The target is a DUF4738 domain-containing protein from Bacteroidaceae.

Target sequence: MSRRYLFAFMLVVGYLLSSCNETKNKINDKNTRDTISVDLSIKPGQVERKHKVIPFDSVNVDSIVGNYHVLYKTQDNGQVVTYPITDGKEKYTECYANGDVVLTINKDGKDILLNRKIQRDDFRAFIPEKEIVKYILSNFSIREVRDNEIAFDISFCIPDTDIYYPFEFIVSDNGSIKINEIIVEESDM

Starting binder: VEYNKEYHEQQANQNKAAFLAILKEVEAKGEEATLEERKALGVARRRFQEPLVSLILYLKDNA

Co-folded model of the target and the binder:
Amino acid sequence: MSRRYLFAFMLVVGYLLSSCNETKNKINDKNTRDTISVDLSIKPGQVERKHKVIPFDSVNVDSIVGNYHVLYKTQDNGQVVTYPITDGKEKYTECYANGDVVLTINKDGKDILLNRKIQRDDFRAFIPEKEIVKYILSNFSIREVRDNEIAFDISFCIPDTDIYYPFEFIVSDNGSIKINEIIVEESDM
Amino acid sequence: VEYNKEYHEQQANQNKAAFLAILKEVEAKGEEATLEERKALGVARRRFQEPLVSLILYLKDNA
Repeated sequence: MSRRYLFAFMLVVGYLLSSCNETKNKINDKNTRDTISVDLSIKPGQVERKHKVIPFDSVNVDSIVGNYHVLYKTQDNGQVVTYPITDGKEKYTECYANGDVVLTINKDGKDILLNRKIQRDDFRAFIPEKEIVKYILSNFSIREVRDNEIAFDISFCIPDTDIYYPFEFIVSDNGSIKINEIIVEESDM
Repeated sequence: VEYNKEYHEQQANQNKAAFLAILKEVEAKGEEATLEERKALGVARRRFQEPLVSLILYLKDNA
């Protein structure tokens, strides 16, 4: 049991070091940036090889956790995120569909939320406007039930990379919503 | 207080195996790994890290 925790700790430390390396070792090469070449220079009129839109992987969940009945689905929201790729001499565009969460929460027969849409733009206070357009919905799941609230994990990612922003999405019994960015420090590991 | 521990443990364990398998293949190829293989590695790492971070924060809060 402790060995599994220590192994998971070492892997998460690797994740945190990659994040710290982004701030500390910006002059040096970072391992994660070698995985995906992202060209943010938009060049109108360039010759491109168009890709089909990579579809959004929808999920549906119907779950009872404590006194909460939680239903959610993730679904294509009509947004497309595009990446101009240069691979040697070839230039092409990769296209990814984005999605939204539609969330219903009932507690003790009372609707706390009913078909509440959660979308990327709800997180613009945490992700700069120029950067958020690069991201798609990655994960949504039930995190935990607390005394008078239920918390969810939600994350947004750059497609085909290990780059993501994790958040906690908290719904109080009165329907109030709070969003916290999840920050995992080296000392937490 | 009730954490969805079984879900996050299951996701982390399943995605760990997938991540380690792809990591082994990409490392064996080194510079010969294709762009698609490097993308697959990045996705697999993220899918492992997402539930793992949630689980670690839960365990820290309840240690």

All structures and binding changes here came from computational prediction, and none was measured in the lab.

The first mutant was R46H/F48W, both in the binder's second helix. R46 hydrogen-bonded to the target's S138 and T161 backbone and lay against C157, D162 and Y164, while F48 had no steady partner. Predicted binding went down sharply, and the starting design remained the running best. The model could not place the mutant reliably. Histidine may be too short to do arginine's job here, though the added tryptophan could also have been responsible.

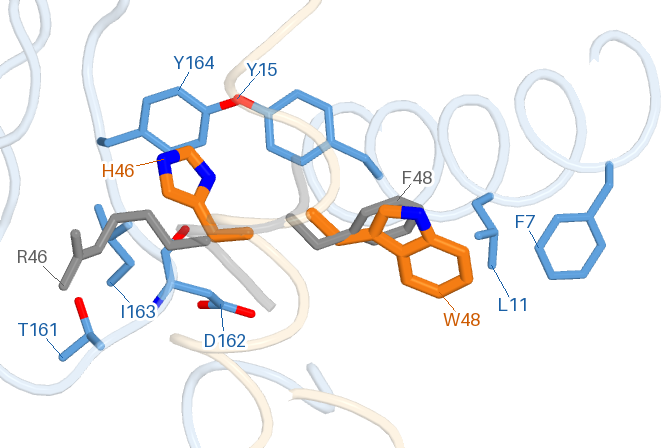
R46H/F48W laid onto the earlier pose with target F7, L11, Y15 and T161 to Y164, showing old side chains in gray, new ones in orange and target residues in blue. Dashes in these pictures mark polar contacts in a single prediction; a bond that most other predictions lack is treated as absent in the text.

S54T changed a helix 2 serine that hydrogen-bonded to the target's D153 and, through its backbone, to R143. Versus the running best, this variant was predicted to be much the stronger binder, so T54 was carried forward. Threonine kept the bond to D153 and also rested against that residue and R143, suggesting that its extra methyl group filled space while its hydroxyl preserved the polar contact. The pose shifted too: binder E2 lost its bonds to the target backbone, and Y3 left R143 for S63, V65 and I142.

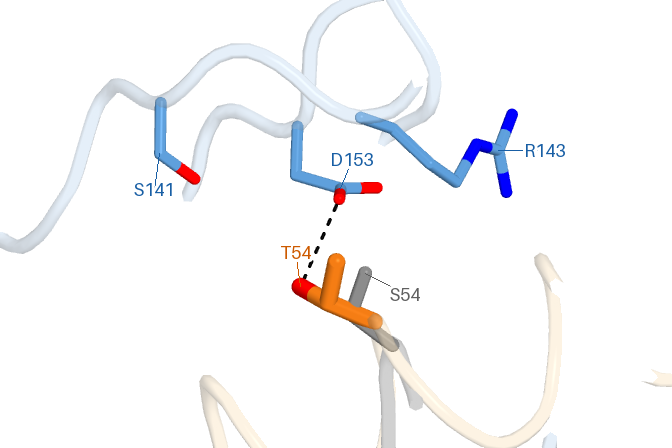
S54T with target S141, R143 and D153.

Next came Y3I/L57G. Y3, in the binder's N-terminal loop, hydrogen-bonded to target S63 and leaned on V65 and I142, and L57 in helix 2 covered target R143 and I182. The model suggested that the pair greatly hindered recognition of the target. In a shifted pose, I3 only grazed R143 and V145, G57 hardly reached R143, and binder H8 and Y58 lost their contacts. Either mutation could explain this, since one removed a hydrogen-bonding ring and the other put helix-destabilizing glycine in place of a hydrophobic side chain.

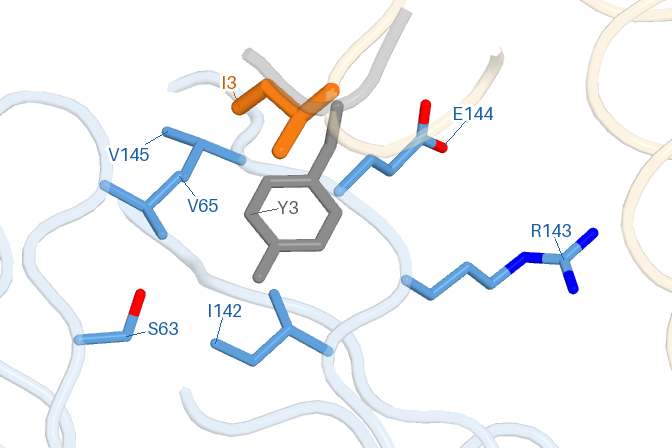
Y3I with target S63, V65 and I142 to V145.

K39R altered a helix 2 lysine that formed salt bridges with the target's E94 and D160. Given this mutation, the variant was expected to fall far short of the running best in binding. No dependable placement emerged, so there were no new contacts to inspect. The positive charge was preserved, which suggests that lysine's compact tip suited this acidic spot better than arginine's broad, flat guanidinium group.

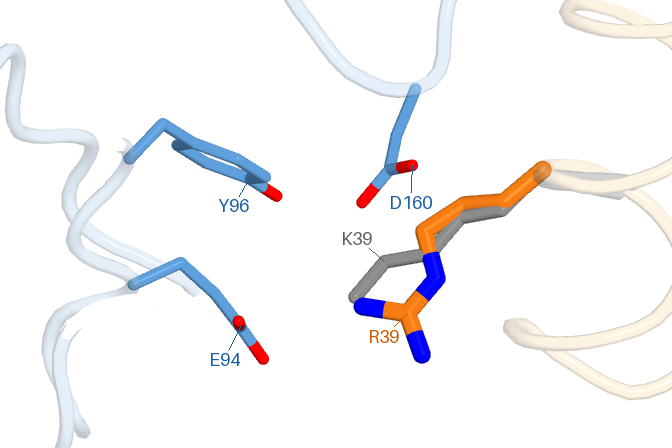
K39R laid onto the earlier pose with target E94, Y96 and D160.

R46I/I56V changed both the arginine lying along target C157 and Y164 and an isoleucine farther down helix 2 that touched target D188 and M189. On this prediction, the pair would make binding much weaker. The complex could not be modelled with confidence. Isoleucine cannot supply arginine's hydrogen bonds to S138 and T161, and valine offers less surface at 56, but the two effects could not be separated.

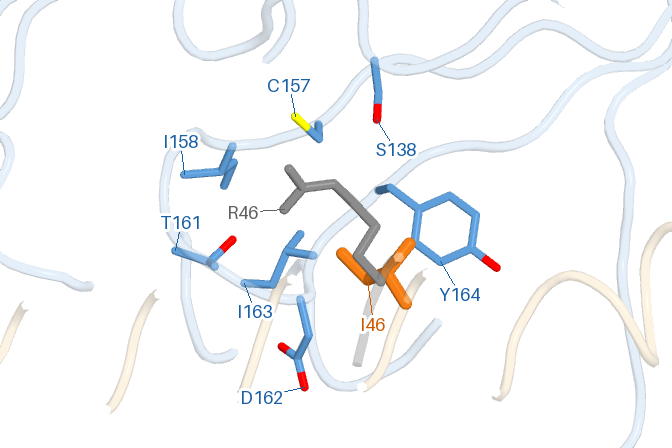
R46I laid onto the earlier pose with target S138, C157, I158 and T161 to Y164.

In E50D/L52I, the original glutamate hydrogen-bonded to the target's S138 and S155 and lay against Y164, while the leucine touched target M189. If these helix 2 mutations were made, binding would probably be badly compromised, according to the model. It gave no trustworthy arrangement of the chains. Both swaps keep the chemical class but alter shape: aspartate has less reach, and isoleucine branches closer to the backbone. Either might have disturbed the fit.

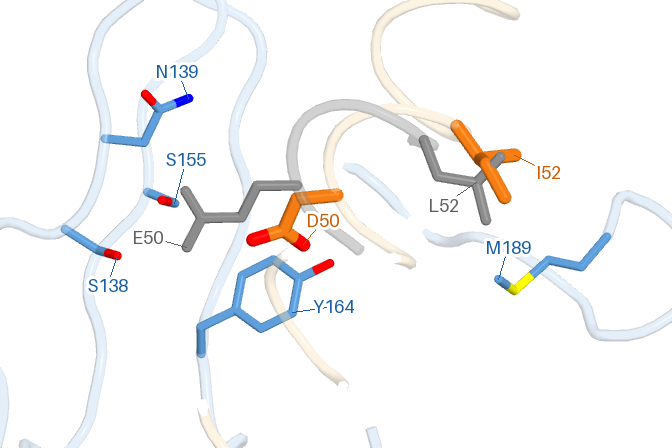
E50D/L52I laid onto the earlier pose with target S138, N139, S155, Y164 and M189.

V43L/L57A enlarged a helix 2 valine resting on target D160 and trimmed the leucine over target R143 and I182. What happened to predicted binding was that it dropped steeply. The binder's position became uncertain. Alanine favors helices, so backbone flexibility was an unlikely explanation here. Lost hydrophobic contact at 57 would fit both this mutant and the one carrying L57G, although crowding by L43 was also possible.

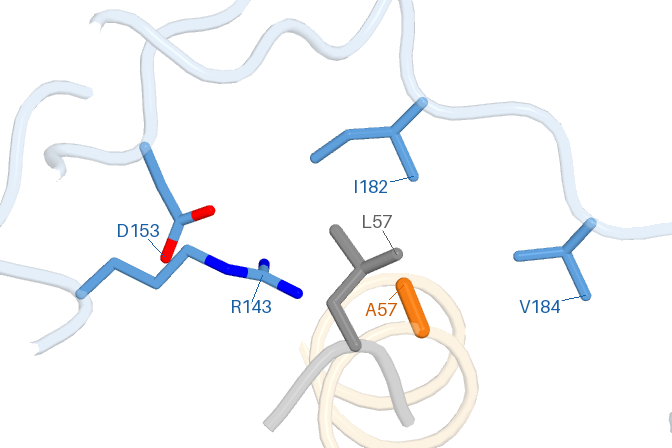
L57A with target R143, D153, I182 and V184.

L52Y replaced the binder leucine that touched the target's M189. Versus the running best, this variant was probably a far weaker binder, as computed. The prediction did not settle on a credible complex. A large, rigid ring with a polar tip may have fitted poorly beside the target's C-terminal residues, but no contacts were available to confirm that.

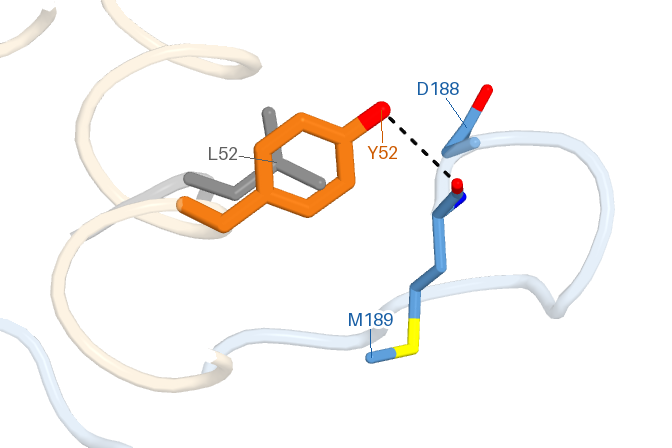
L52Y with target D188 and M189.

P51K replaced a proline within helix 2 that had no steady contact with the target. The model suggested that it enhanced recognition of the target, and K51 joined T54 in the running best. The lysine only brushed target N139 and S141, binder T54 rested less on D153, and binder D61 no longer sat near the like-charged target E168. These small changes did not clearly explain the gain. Proline lacks the backbone NH needed for helical hydrogen bonding, so its removal may have steadied the main binding helix.

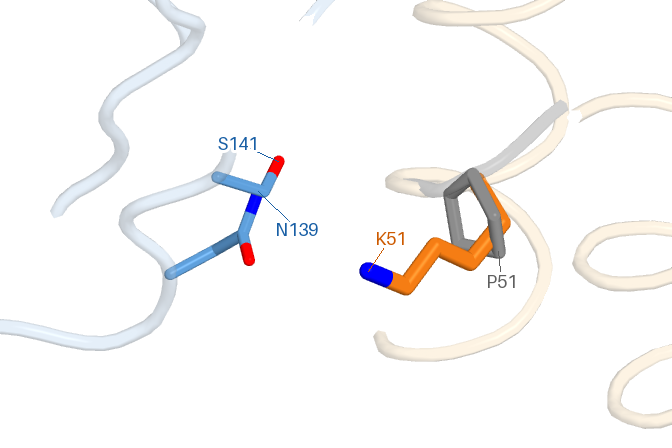
P51K with target N139 and S141.

E50D was then tried alone. The binder's glutamate now lay against target N139 as well as Y164, and still hydrogen-bonded to S138 and S155. Given this mutation, the variant was expected to fall short of the running best in binding. Aspartate kept the serine bonds and N139 but lost Y164. The pose shifted, separating binder L35 from D87 and V43 from D160, and breaking R45's salt bridge with D162. The shorter side chain perhaps reached the serines only by pulling the helix out of position.

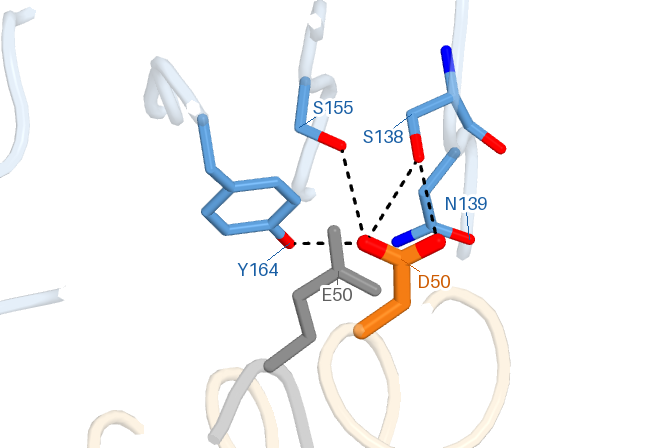
E50D with target S138, N139, S155 and Y164.

E50Q swapped the same serine-binding glutamate for a neutral amide of similar length. On this prediction, the mutation would make binding far weaker. Glutamine also kept S138, S155 and N139 while losing Y164, and in the shifted pose binder V43, R45 and R46 lost contacts with target D160, D162 and S138, respectively. Together with E50D, this suggested that the site needed both the reach and the charge of glutamate, and that retaining the hydrogen bonds was not enough.

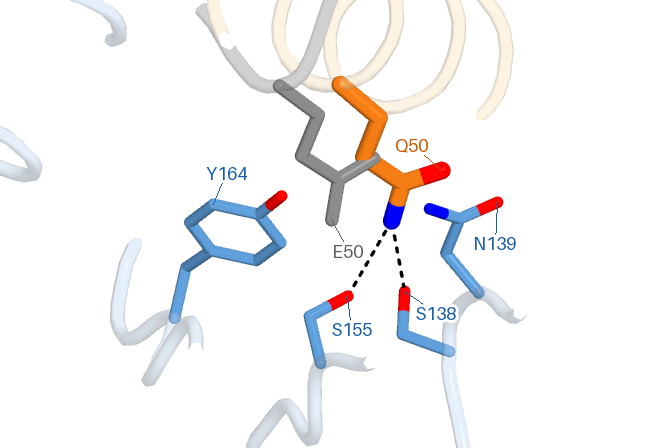
E50Q with target S138, N139, S155 and Y164.

Y3Q/V43K changed the loop tyrosine bound to target S63, V65 and I142, along with the valine on target D160. With both made, the model indicated that binding would be severely compromised. Q3 found no steady partner, and K43 formed a salt bridge with target D57 rather than D160 as the binder moved. Binder N4, Y7 and K51 gained hydrogen bonds, but L35, R45 and R46 lost contacts. The new polar interactions apparently could not make up for the original fit, whichever mutation disrupted it.

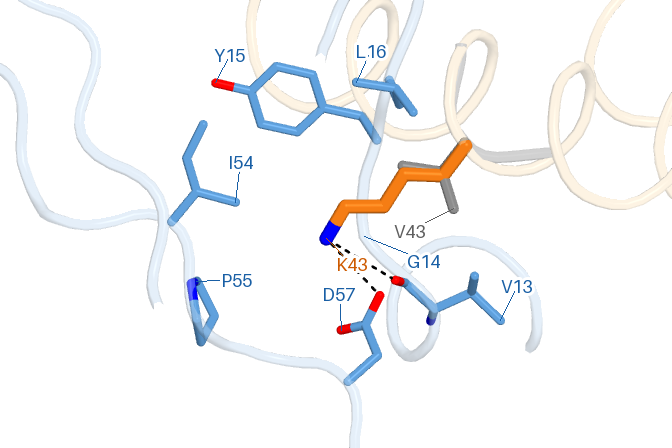
V43K with target V13 to L16, I54, P55 and D57, the old binder laid onto the new pose.

Y3F removed just the hydroxyl from the binder tyrosine, which bonded to target S63 while the ring lay on V65 and I142. Predicted binding went down a long way. Phenylalanine held on to V65 alone and the pose shifted. Binder Y7 took up I142 and E36 paired with target K52, but L35, V43 and R45 lost contacts. The S63 hydrogen bond may therefore have helped to position the whole binder, consistent with the poor predictions for both double mutants that replaced Y3.

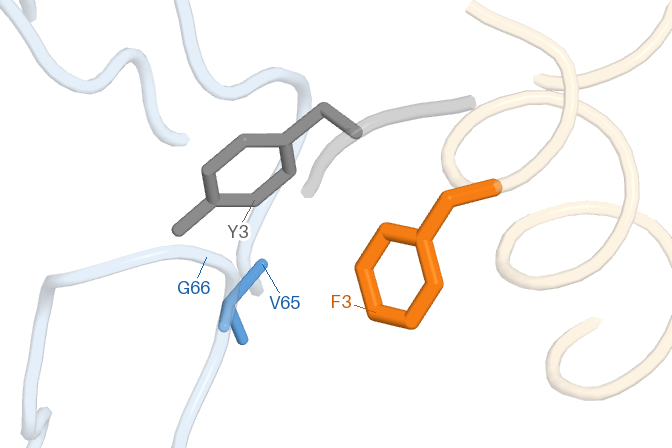
Y3F with target V65 and G66, the old binder laid onto the new pose.

V1Q/D61R changed both ends of the binder. V1 grazed target S63 and V65, while D61, late in helix 2, formed salt bridges with target R143 and R146 but sat near the like-charged E144. Versus the running best, this variant was predicted to be the stronger binder, and both mutations were kept. Q1 only skimmed I64 and V65. R61 formed a salt bridge with E144 and lay against R146 despite their shared charge, and binder L52 regained contact with M189. The charge reversal seemed the likelier contributor, but neither mutation was tested alone.

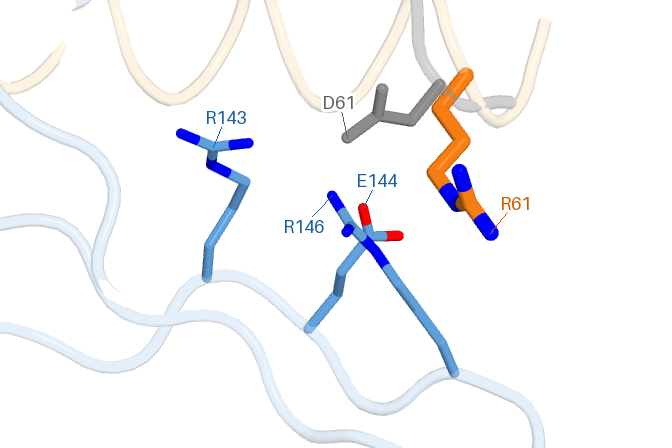
D61R with target R143, E144 and R146.

E50H put an imidazole ring where the binder's glutamate met target S138, S155 and Y164. The model suggested that this strongly hindered recognition of the target. It could not dock the mutant convincingly. Histidine is bulkier and lacks the negative charge, so the result fitted the idea that this site wanted a carboxylate at glutamate's length.

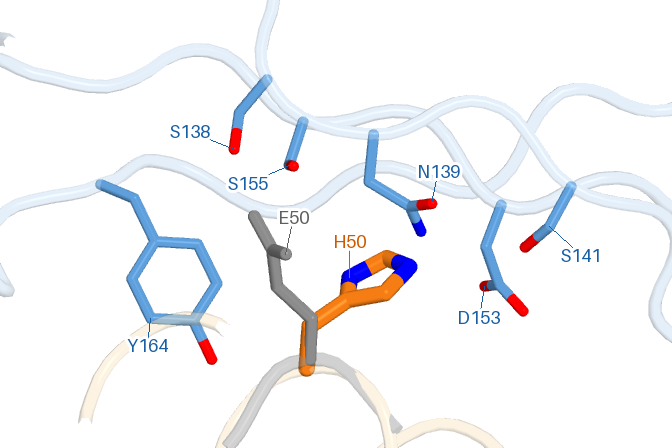
E50H laid onto the earlier pose with target S138, N139, S141, D153, S155 and Y164.

V53F enlarged a helix 2 valine that sat on the target's I182 and V184. Given this mutation, the variant was expected to roughly equal the running best in binding, and V53 was retained. Phenylalanine kept V184 but not I182. Binder T54 and I56 gained contact with D153 and V184, respectively, while L52 lost M189. This hydrophobic patch seemed to have room for a ring, with the gains and losses about cancelling.

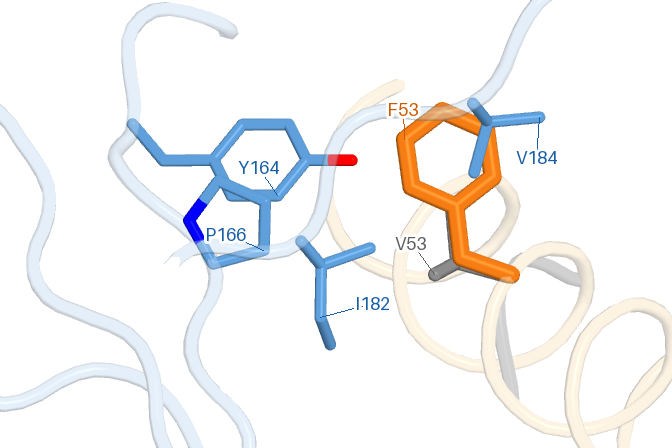
V53F with target Y164, P166, I182 and V184.

H8T changed a histidine in the binder's first helix that lay against target R143 and hydrogen-bonded to its backbone. On this prediction, the mutation would make binding much weaker. Threonine made no lasting contact, the pose shifted, and binder Y3 lost S63, V65 and I142. The shorter side chain probably could not reach the target strand, which suggests that H8 also helped hold the N-terminal loop in place.

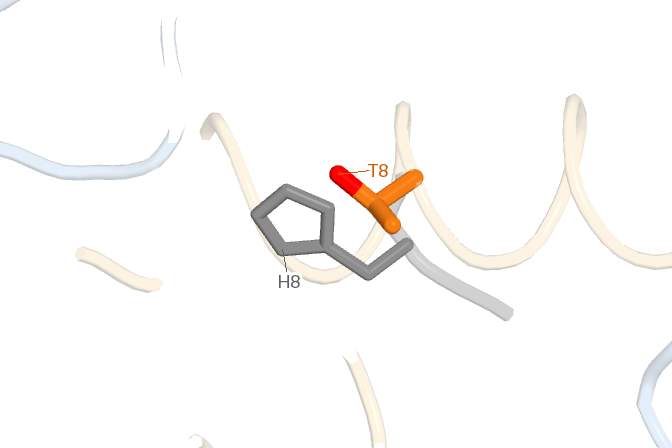
H8T with the old binder laid onto the new pose, and no target residue close enough to be drawn.

The best design overall was V1Q/P51K/S54T/D61R, which had a confidently modelled interface and was predicted to bind far better than the starting binder.

Final binder: QEYNKEYHEQQANQNKAAFLAILKEVEAKGEEATLEERKALGVARRRFQEKLVTLILYLKRNA

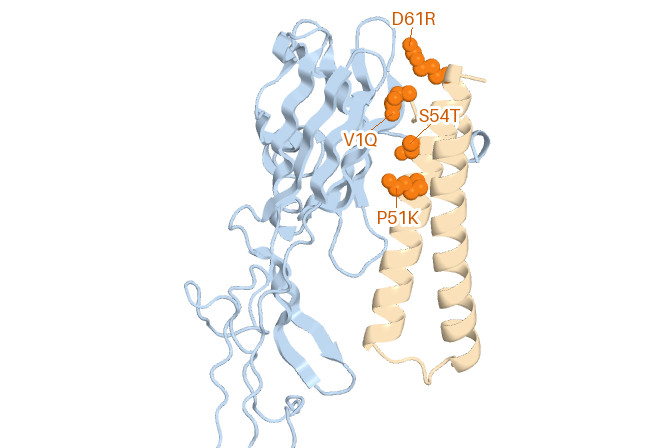
The whole final complex, with the target in pale blue, the binder in pale orange and the side chains that differ from the start as orange spheres.

Against this target, the predictions favor an interface carried by helix 2 and braced by the binder's N-terminal region. The clearest preferences were for lysine at 39 between target E94 and D160, glutamate at 50 against S138, S155 and Y164, and threonine at 54 beside R143 and D153. Near the N-terminus, they favor tyrosine at 3, with its hydroxyl on target S63, and histidine at 8 reaching the R143 backbone. Leucine was preferred to tyrosine at 52, beside target M189, whereas 53 accepted either valine or phenylalanine.

Lysine was favored over proline at 51, possibly for the sake of the helix. The evidence for binder V43, R46, I56, L57 and R61 came only from paired mutations, but it supports keeping arginines at 46 and 61 and aliphatic side chains at the others. The main thing to avoid is assuming that a similar residue will do at a polar contact: K39R, E50Q and Y3F all looked conservative, and each was predicted to weaken binding greatly.